Student: The target is a PqqD family protein from Clostridium: MNTKVYRRNITFRVRTISKRNILFGESKCFELNQIALMIWNELNGENTFDEIVCKISKEYNIDKDIVSKDAKNFIYEMVGKGVILEGE

The starting design is a 94-residue minibinder: SKEEEEEFEENGLSFNLDFGKGGKYRKAGKEPNAKQILEVIKKMEMVIERLEEEIEEDEEGEDYYELKLKLEIIKEDLEVMKKIFIKALKEENQ

Predicted starting complex, target first:
Amino acid sequence: MNTKVYRRNITFRVRTISKRNILFGESKCFELNQIALMIWNELNGENTFDEIVCKISKEYNIDKDIVSKDAKNFIYEMVGKGVILEGE
Amino acid sequence: SKEEEEEFEENGLSFNLDFGKGGKYRKAGKEPNAKQILEVIKKMEMVIERLEEEIEEDEEGEDYYELKLKLEIIKEDLEVMKKIFIKALKEENQ
Repeated sequence: MNTKVYRRNITFRVRTISKRNILFGESKCFELNQIALMIWNELNGENTFDEIVCKISKEYNIDKDIVSKDAKNFIYEMVGKGVILEGE
Repeated sequence: SKEEEEEFEENGLSFNLDFGKGGKYRKAGKEPNAKQILEVIKKMEMVIERLEEEIEEDEEGEDYYELKLKLEIIKEDLEVMKKIFIKALKEENQ
């Protein structure tokens, strides 16, 4: 986990439609809240879990423990569904 | 005051962030039901229609190629969303 980096599966995209952030592809569709969208934007294959958490916590002045819990739940679920890919 | 009218609809991020104290996780993995997916499809069709009108009115405009590319992308997105809709309908009828 700590040494793994995370990237978006290129078959998925996010579109803002009527003020909703819709992540979809491969017969799957999810609505992302703001924190999930911020996490999604950091999934470029170069950031570890901890780097993602720290960046969001610092940039938006959010308690690191809250960000970590939300990021863990989102990233694990999406990895299990093939929406987020683990590397290195 | 959340979800103010400020929104960047295409390729951009919404800066309408709802971070009060303690910013809590909201259901990021919430799967919409077939009705909600259909609502998204209808709005995508409205966007396509508006783009087609804009392209037709200004075929020699500065943004012609960009608009045509956006239209192709949205049409591809719509096809994917329609497949998602059909799957959701099947699951709800079981």

Where do they meet?

Tutor: Binder helices 2 and 3 cover target strands bearing I17, F24 and C29, with binder D77 pairing with target R13 and R15. A short binder strand runs along target F30 and E31, and loops reach the target helices around I35 and F74. All structures and outcomes here are computed, with each interface assessed in a predicted model rather than measured. Each candidate is compared with the parent, the best design so far.

Student: What about K to H at position 27 and K to R at position 30?

Tutor: The pair is predicted to be neutral. Binder position 27 gives up a faint contact with target N33. As the binder shifts, strand position 30 loses its backbone hydrogen bond to target E31, while binder K87 meets target S27.

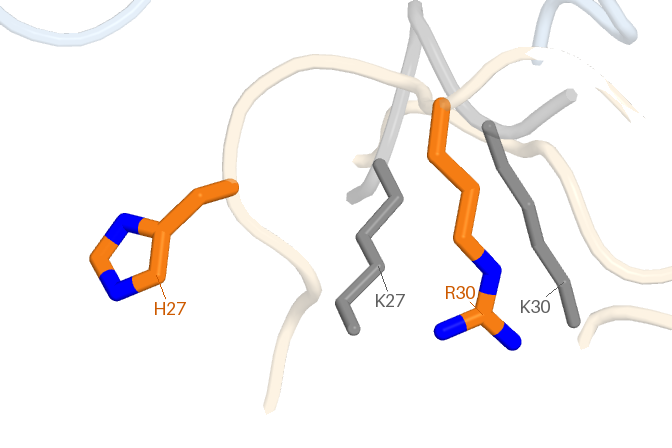
K to H at 27 and K to R at 30 are shown with old side chains gray and new ones orange; no target residue, otherwise blue, is near enough to draw. In every panel, a dashed line is a polar contact in that particular model; the text goes by what most predictions agree on, which may be fewer bonds.

Student: And L to F at position 13, F to L at 19 and K to R at 87?

Tutor: The calculation disfavors them. Binder F19 originally rests against target I35, M38 and I62, but this candidate has no reliable predicted placement, so contacts cannot explain the result.

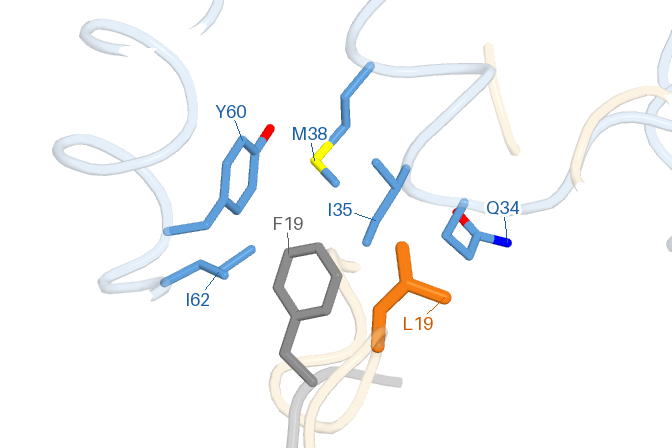
F to L at 19 is overlaid on the parent's pose near target I35, M38 and I62.

Student: How about K to S at position 21, K to R at 27 and P to L at 32?

Tutor: These are predicted to strengthen binding greatly, and become the parent. In the repositioned binder, R27 forms a salt bridge with target E77. L32 keeps proline's contacts with target C29 and F30, adds target E31, and hydrogen-bonds to C29's backbone. Unlike proline, leucine has a backbone NH to donate, which may help extend the strand pairing. Binder S21 makes no lasting contact, though credit cannot be divided among the swaps.

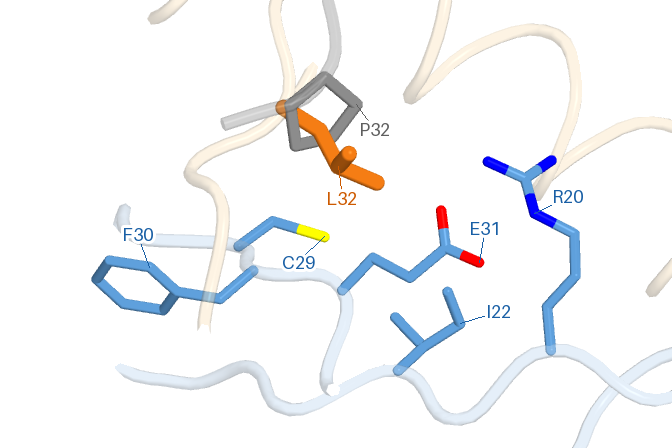
P to L at 32 appears beside target C29, F30 and E31.

Student: What follows from E to Y at position 6 and M to R at 44?

Tutor: Predicted binding weakens sharply. Binder position 6 stays off the target. On helix 2, R44 still touches target I17, as methionine does, but brings positive charge near target R15. Repulsion is a plausible cause.

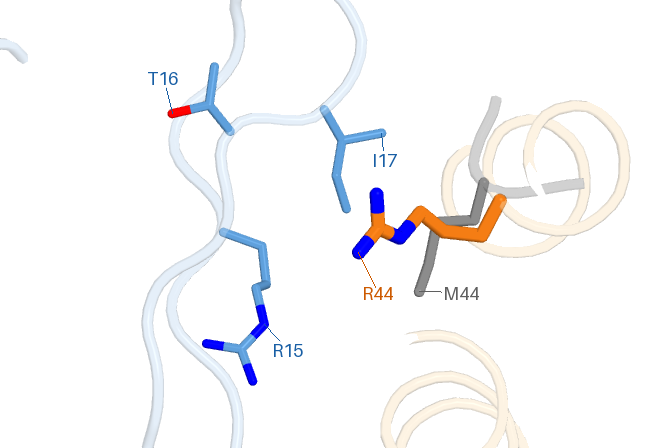
M to R at 44 is shown with target R15, T16 and I17.

Student: Take E to N at position 5 and G to M at 29.

Tutor: The calculation favors this candidate, making it the parent. Binder position 5 contacts nothing either way. Glycine in the binder strand only grazes the target, whereas M29 nestles among target F30, L32, F74, E77 and M78. Filling that largely hydrophobic pocket probably outweighs the salt bridge lost between binder E31 and target K81 as the binder moves.

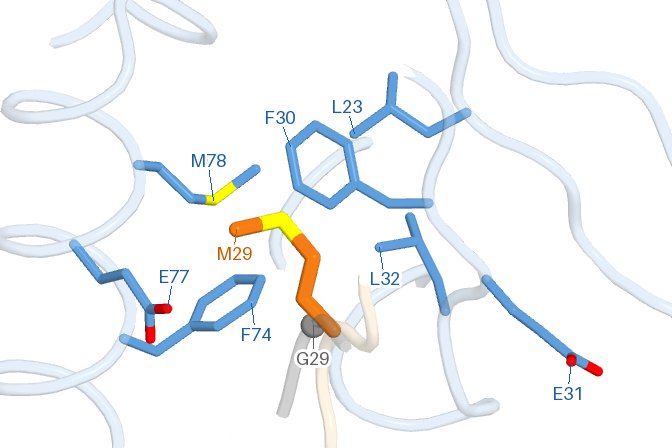
G to M at 29 sits among target F30, L32, F74, E77 and M78.

Student: What of L to I at position 32 and M to H at 81?

Tutor: They are predicted to be deleterious. Binder I32 keeps the backbone bond to target C29 but loses target F30 and E31, perhaps because it branches closer to the backbone. Binder H81 still meets target F24 and C29, with a more polar side chain.

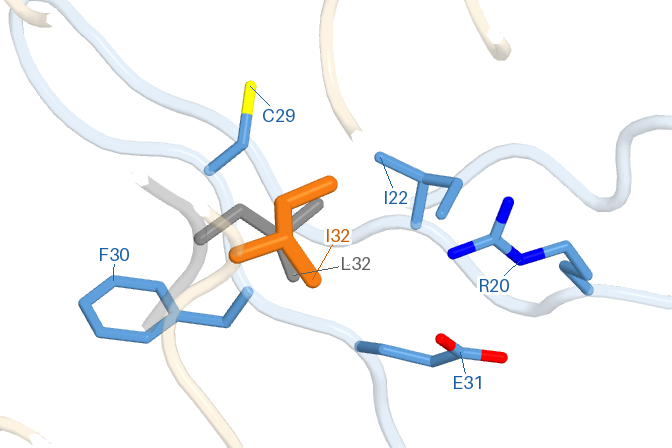
L to I at 32 is drawn with target C29, F30 and E31.

Student: Suppose M to R at position 29, K to V at 30 and I to L at 84.

Tutor: That is predicted to diminish binding. Binder R29 gains a salt bridge with target E77, but loses target L32 and approaches positive target K81. Charge may suit this pocket poorly. Binder V30 retains the backbone bond, and L84 spreads further along target residues 24 to 28.

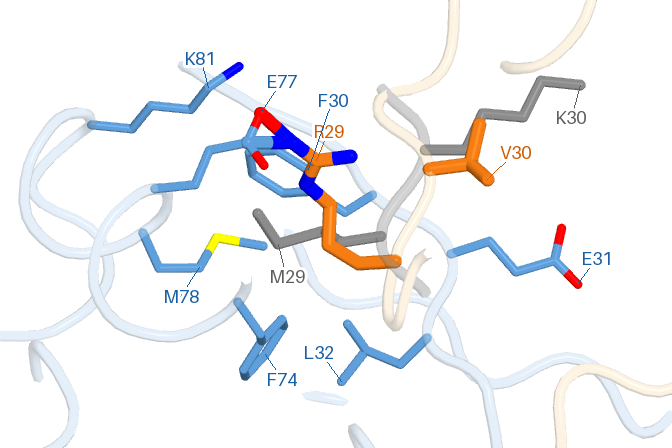
M to R at 29 and K to V at 30 appear near target E31, L32, E77 and K81.

Student: And L to Q at position 13, I to L at 37 and M to E at 81?

Tutor: The calculation disfavors the combination. Binder Q13 only brushes target K81, and L37 preserves contact with target C29. Binder E81 loses C29 and puts a charge against target F24, a likely cost on a nonpolar surface.

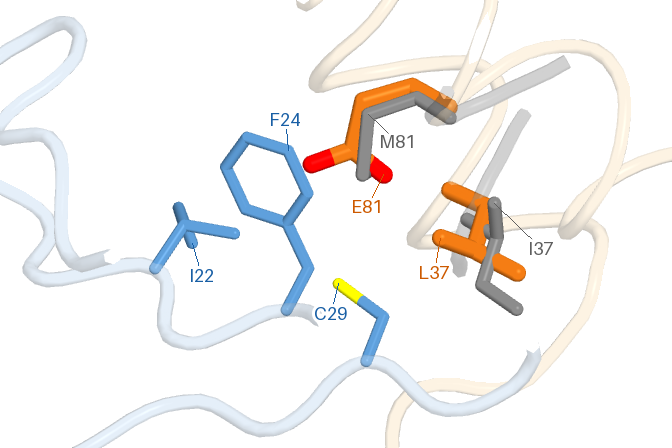
M to E at 81 and I to L at 37 are shown by target I22, F24 and C29.

Student: How do L to I at position 13, F to Y at 15 and I to F at 37 fare?

Tutor: They are predicted to be strongly deleterious. Binder loop positions 13 and 15 lack stable contacts before and after, and F37 still meets target C29. The binder moves, but the contacts offer no clear explanation.

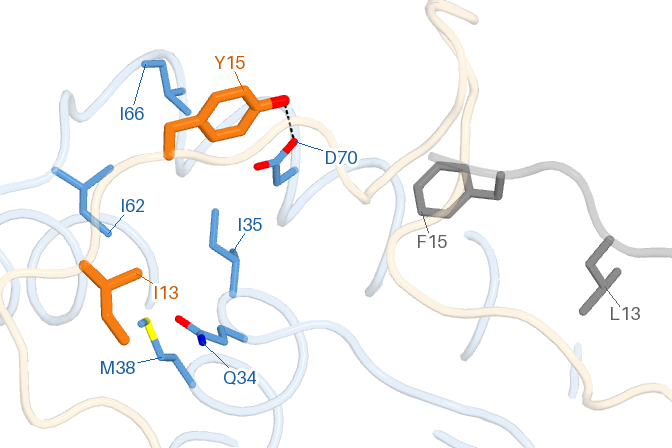
F to Y at 15 and L to I at 13 appear near target I35, M38 and I62, with the parent overlaid on the new pose.

Student: What about A to S at position 28 and L to V at 32?

Tutor: Predicted binding diminishes greatly. Binder S28 keeps alanine's backbone bond to target N33 and contact with target F74. Binder V32, like isoleucine, stays bonded to target C29 but loses target F30 and E31, suggesting that leucine's reach matters. The shifted binder's F19 also leaves target I35.

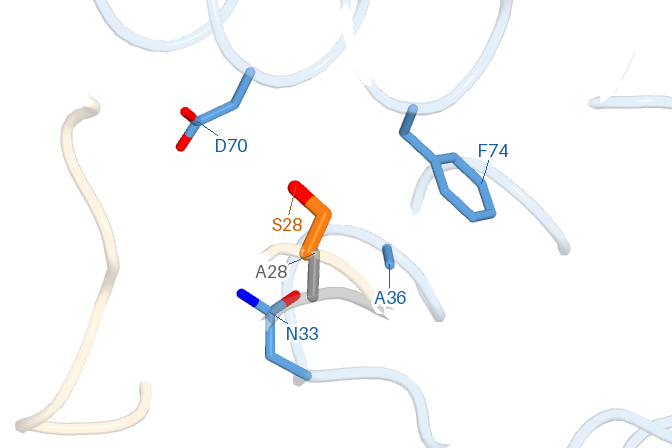
A to S at 28 is shown with target N33, A36, D70 and F74.

Student: And A to K at position 28 with K to E at 30?

Tutor: The predicted effect is neutral. Binder K28 adds contact with target A36 and a salt bridge to target D70, without net benefit. Binder E30 still bonds to target E31 despite the charge reversal, as suits a bond between backbones.

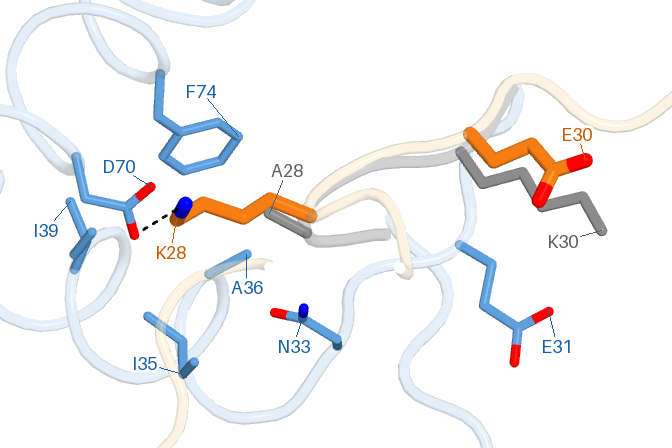
A to K at 28 and K to E at 30 appear with target E31, N33, A36 and D70.

Student: Consider V to L at position 40, D to Q at 77 and I to V at 84.

Tutor: These are predicted to weaken binding. Binder Q77 trades salt bridges with target R13 and R15 for a hydrogen bond to R15, plausibly a poor exchange. Both it and the smaller V84 lose target F24, while binder L40 adds target I17 to its contact with I22.

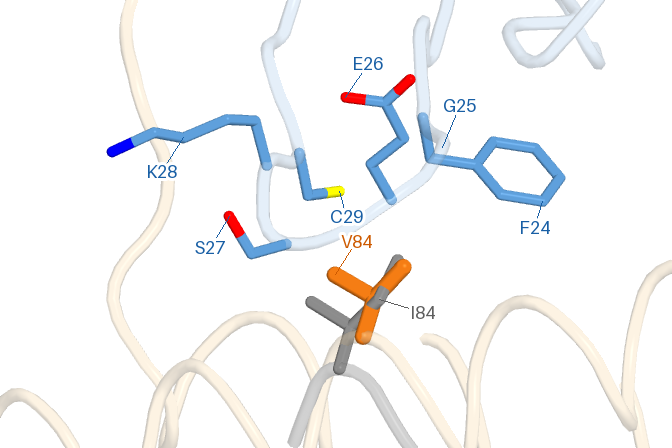
I to V at 84 is drawn beside target F24, G25, S27 and K28.

Student: What happens with L to V at position 13, L to F at 32 and V to W at 40?

Tutor: They are disfavored by the calculation. Binder V13 skims target K81, and W40 extends to target I17 and R20. Binder F32 gains target I22 but loses target F30, a loss shared with isoleucine and valine that may matter more than added bulk.

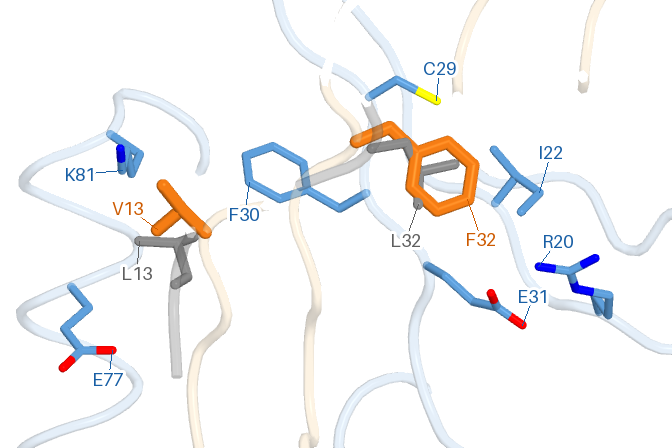
L to F at 32 and L to V at 13 are shown with target I22, C29, F30 and K81.

Student: How about R to N at position 26 and M to E at 29?

Tutor: This pair is predicted to be deleterious. Binder position 26 remains at the fringe of target N33. Binder E29 loses target L32 and sits near the likewise negative target E77. With arginine also disfavored, the pocket seems to prefer an uncharged occupant.

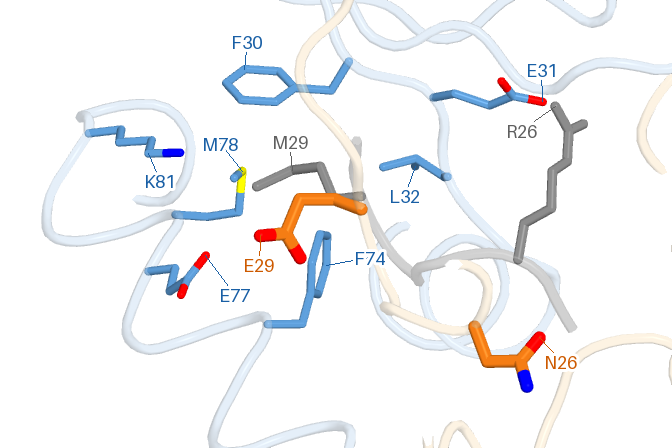
M to E at 29 and R to N at 26 appear with target F30, L32, F74 and E77.

Student: And F to I at position 19 with I to V at 37?

Tutor: Predicted binding is essentially unchanged. Binder I19 leaves target I35 and I62, but binder F15 moves onto I35, possibly compensating. Binder V37 maintains contact with target C29.

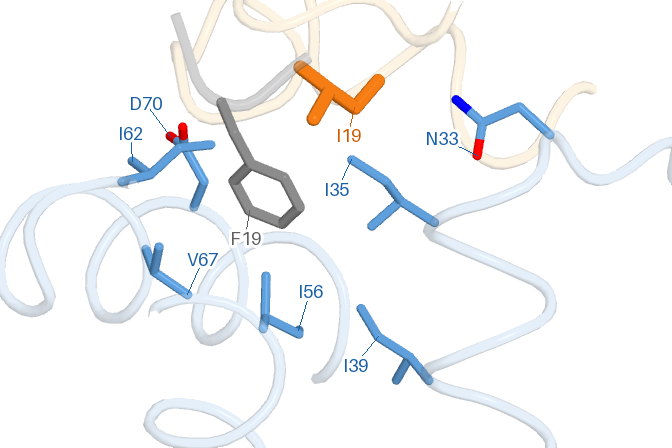
F to I at 19 is shown near target I35, I62 and D70.

Student: Take F to L at position 15, F to G at 19 and A to M at 28.

Tutor: Together they are predicted to be neutral. Binder L15 stays clear and G19 abandons target I35 and I62, which binder L13 now covers. Binder M28 adds target I35, A36 and D70. This loop seems able to rearrange its contacts at little cost.

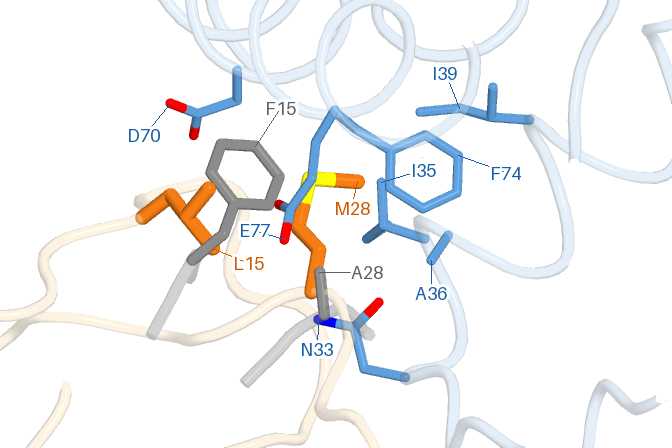
A to M at 28 and F to L at 15 appear near target I35, A36, D70 and F74.

Student: What of F to W at position 15 and F to G at 19?

Tutor: They are predicted to boost binding, and become the parent. Binder W15 only grazes target N33 and Q34, while G19 gives up target I35 and I62. The benefit may be indirect: the binder resettles, its R26 forming a salt bridge with target D70 and its E31 regaining one with target K81.

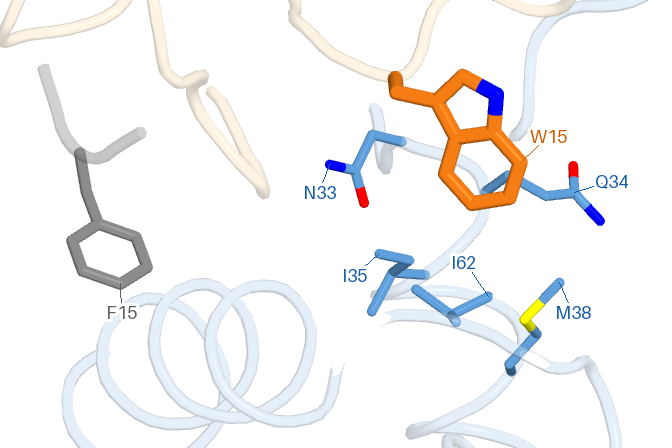
F to W at 15 appears near target N33, Q34 and I35, with the earlier binder overlaid on the new pose.

Student: And E to R at position 39 with D to V at 77?

Tutor: The calculation disfavors them. Binder position 39 loses a marginal contact with target R20. Binder V77 keeps target F24 but forfeits the salt bridges to target R13 and R15. Binder E76 picks up R13, apparently without making up the difference.

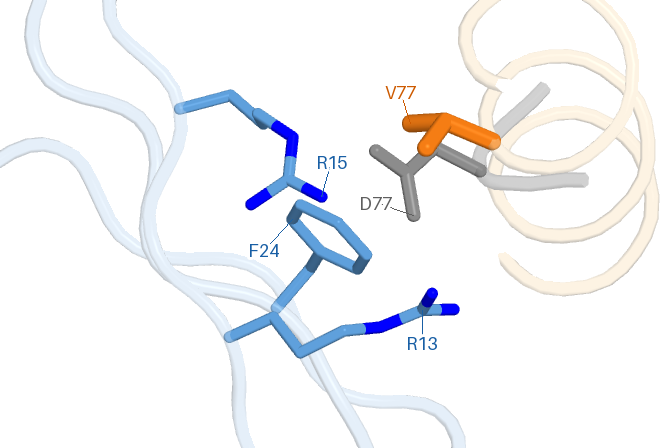
D to V at 77 is drawn with target R13, R15 and F24.

Student: Which design comes out best?

Tutor: The one carrying N5, W15, G19, S21, R27, M29 and L32, with a confident modelled interface and far stronger predicted binding than the start: SKEENEEFEENGLSWNLDGGSGGKYRRAMKELNAKQILEVIKKMEMVIERLEEEIEEDEEGEDYYELKLKLEIIKEDLEVMKKIFIKALKEENQ

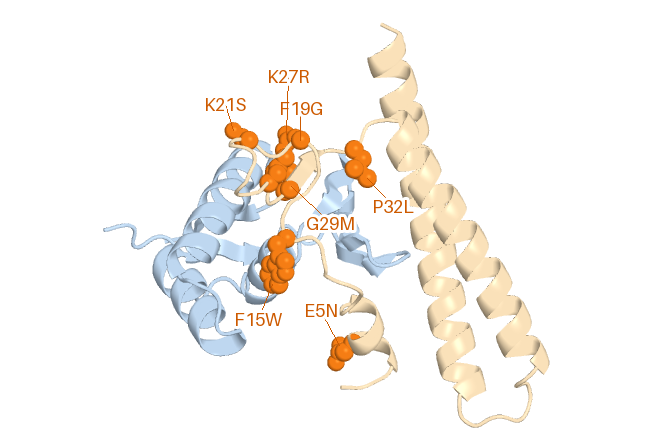
The final complex shows the target pale blue, the binder pale orange and the changed side chains as orange spheres.

Student: So what does this target want?

Tutor: The predictions favor backbone pairing from binder positions 28, 30 and 32 to target N33, E31 and C29. They favor methionine at binder 29, filling the pocket by target L32, F74 and M78, and leucine at 32, reaching target F30. On the binder helices, nonpolar I37, V40, M44, V80, M81 and I84 cover target I17, I22, F24 and C29. Around these, binder D77 pairs with target R13 and R15, binder R26 with target D70, and binder E31 with target K81.

Since swaps come in groups, individual lessons are inferences. Side chains at binder 19 and 30 look flexible in their requirements. The predictions argue against charge at 29, arginine at 44, polar residues at 81, isoleucine, valine or phenylalanine at 32, and removing the negative charge at 77.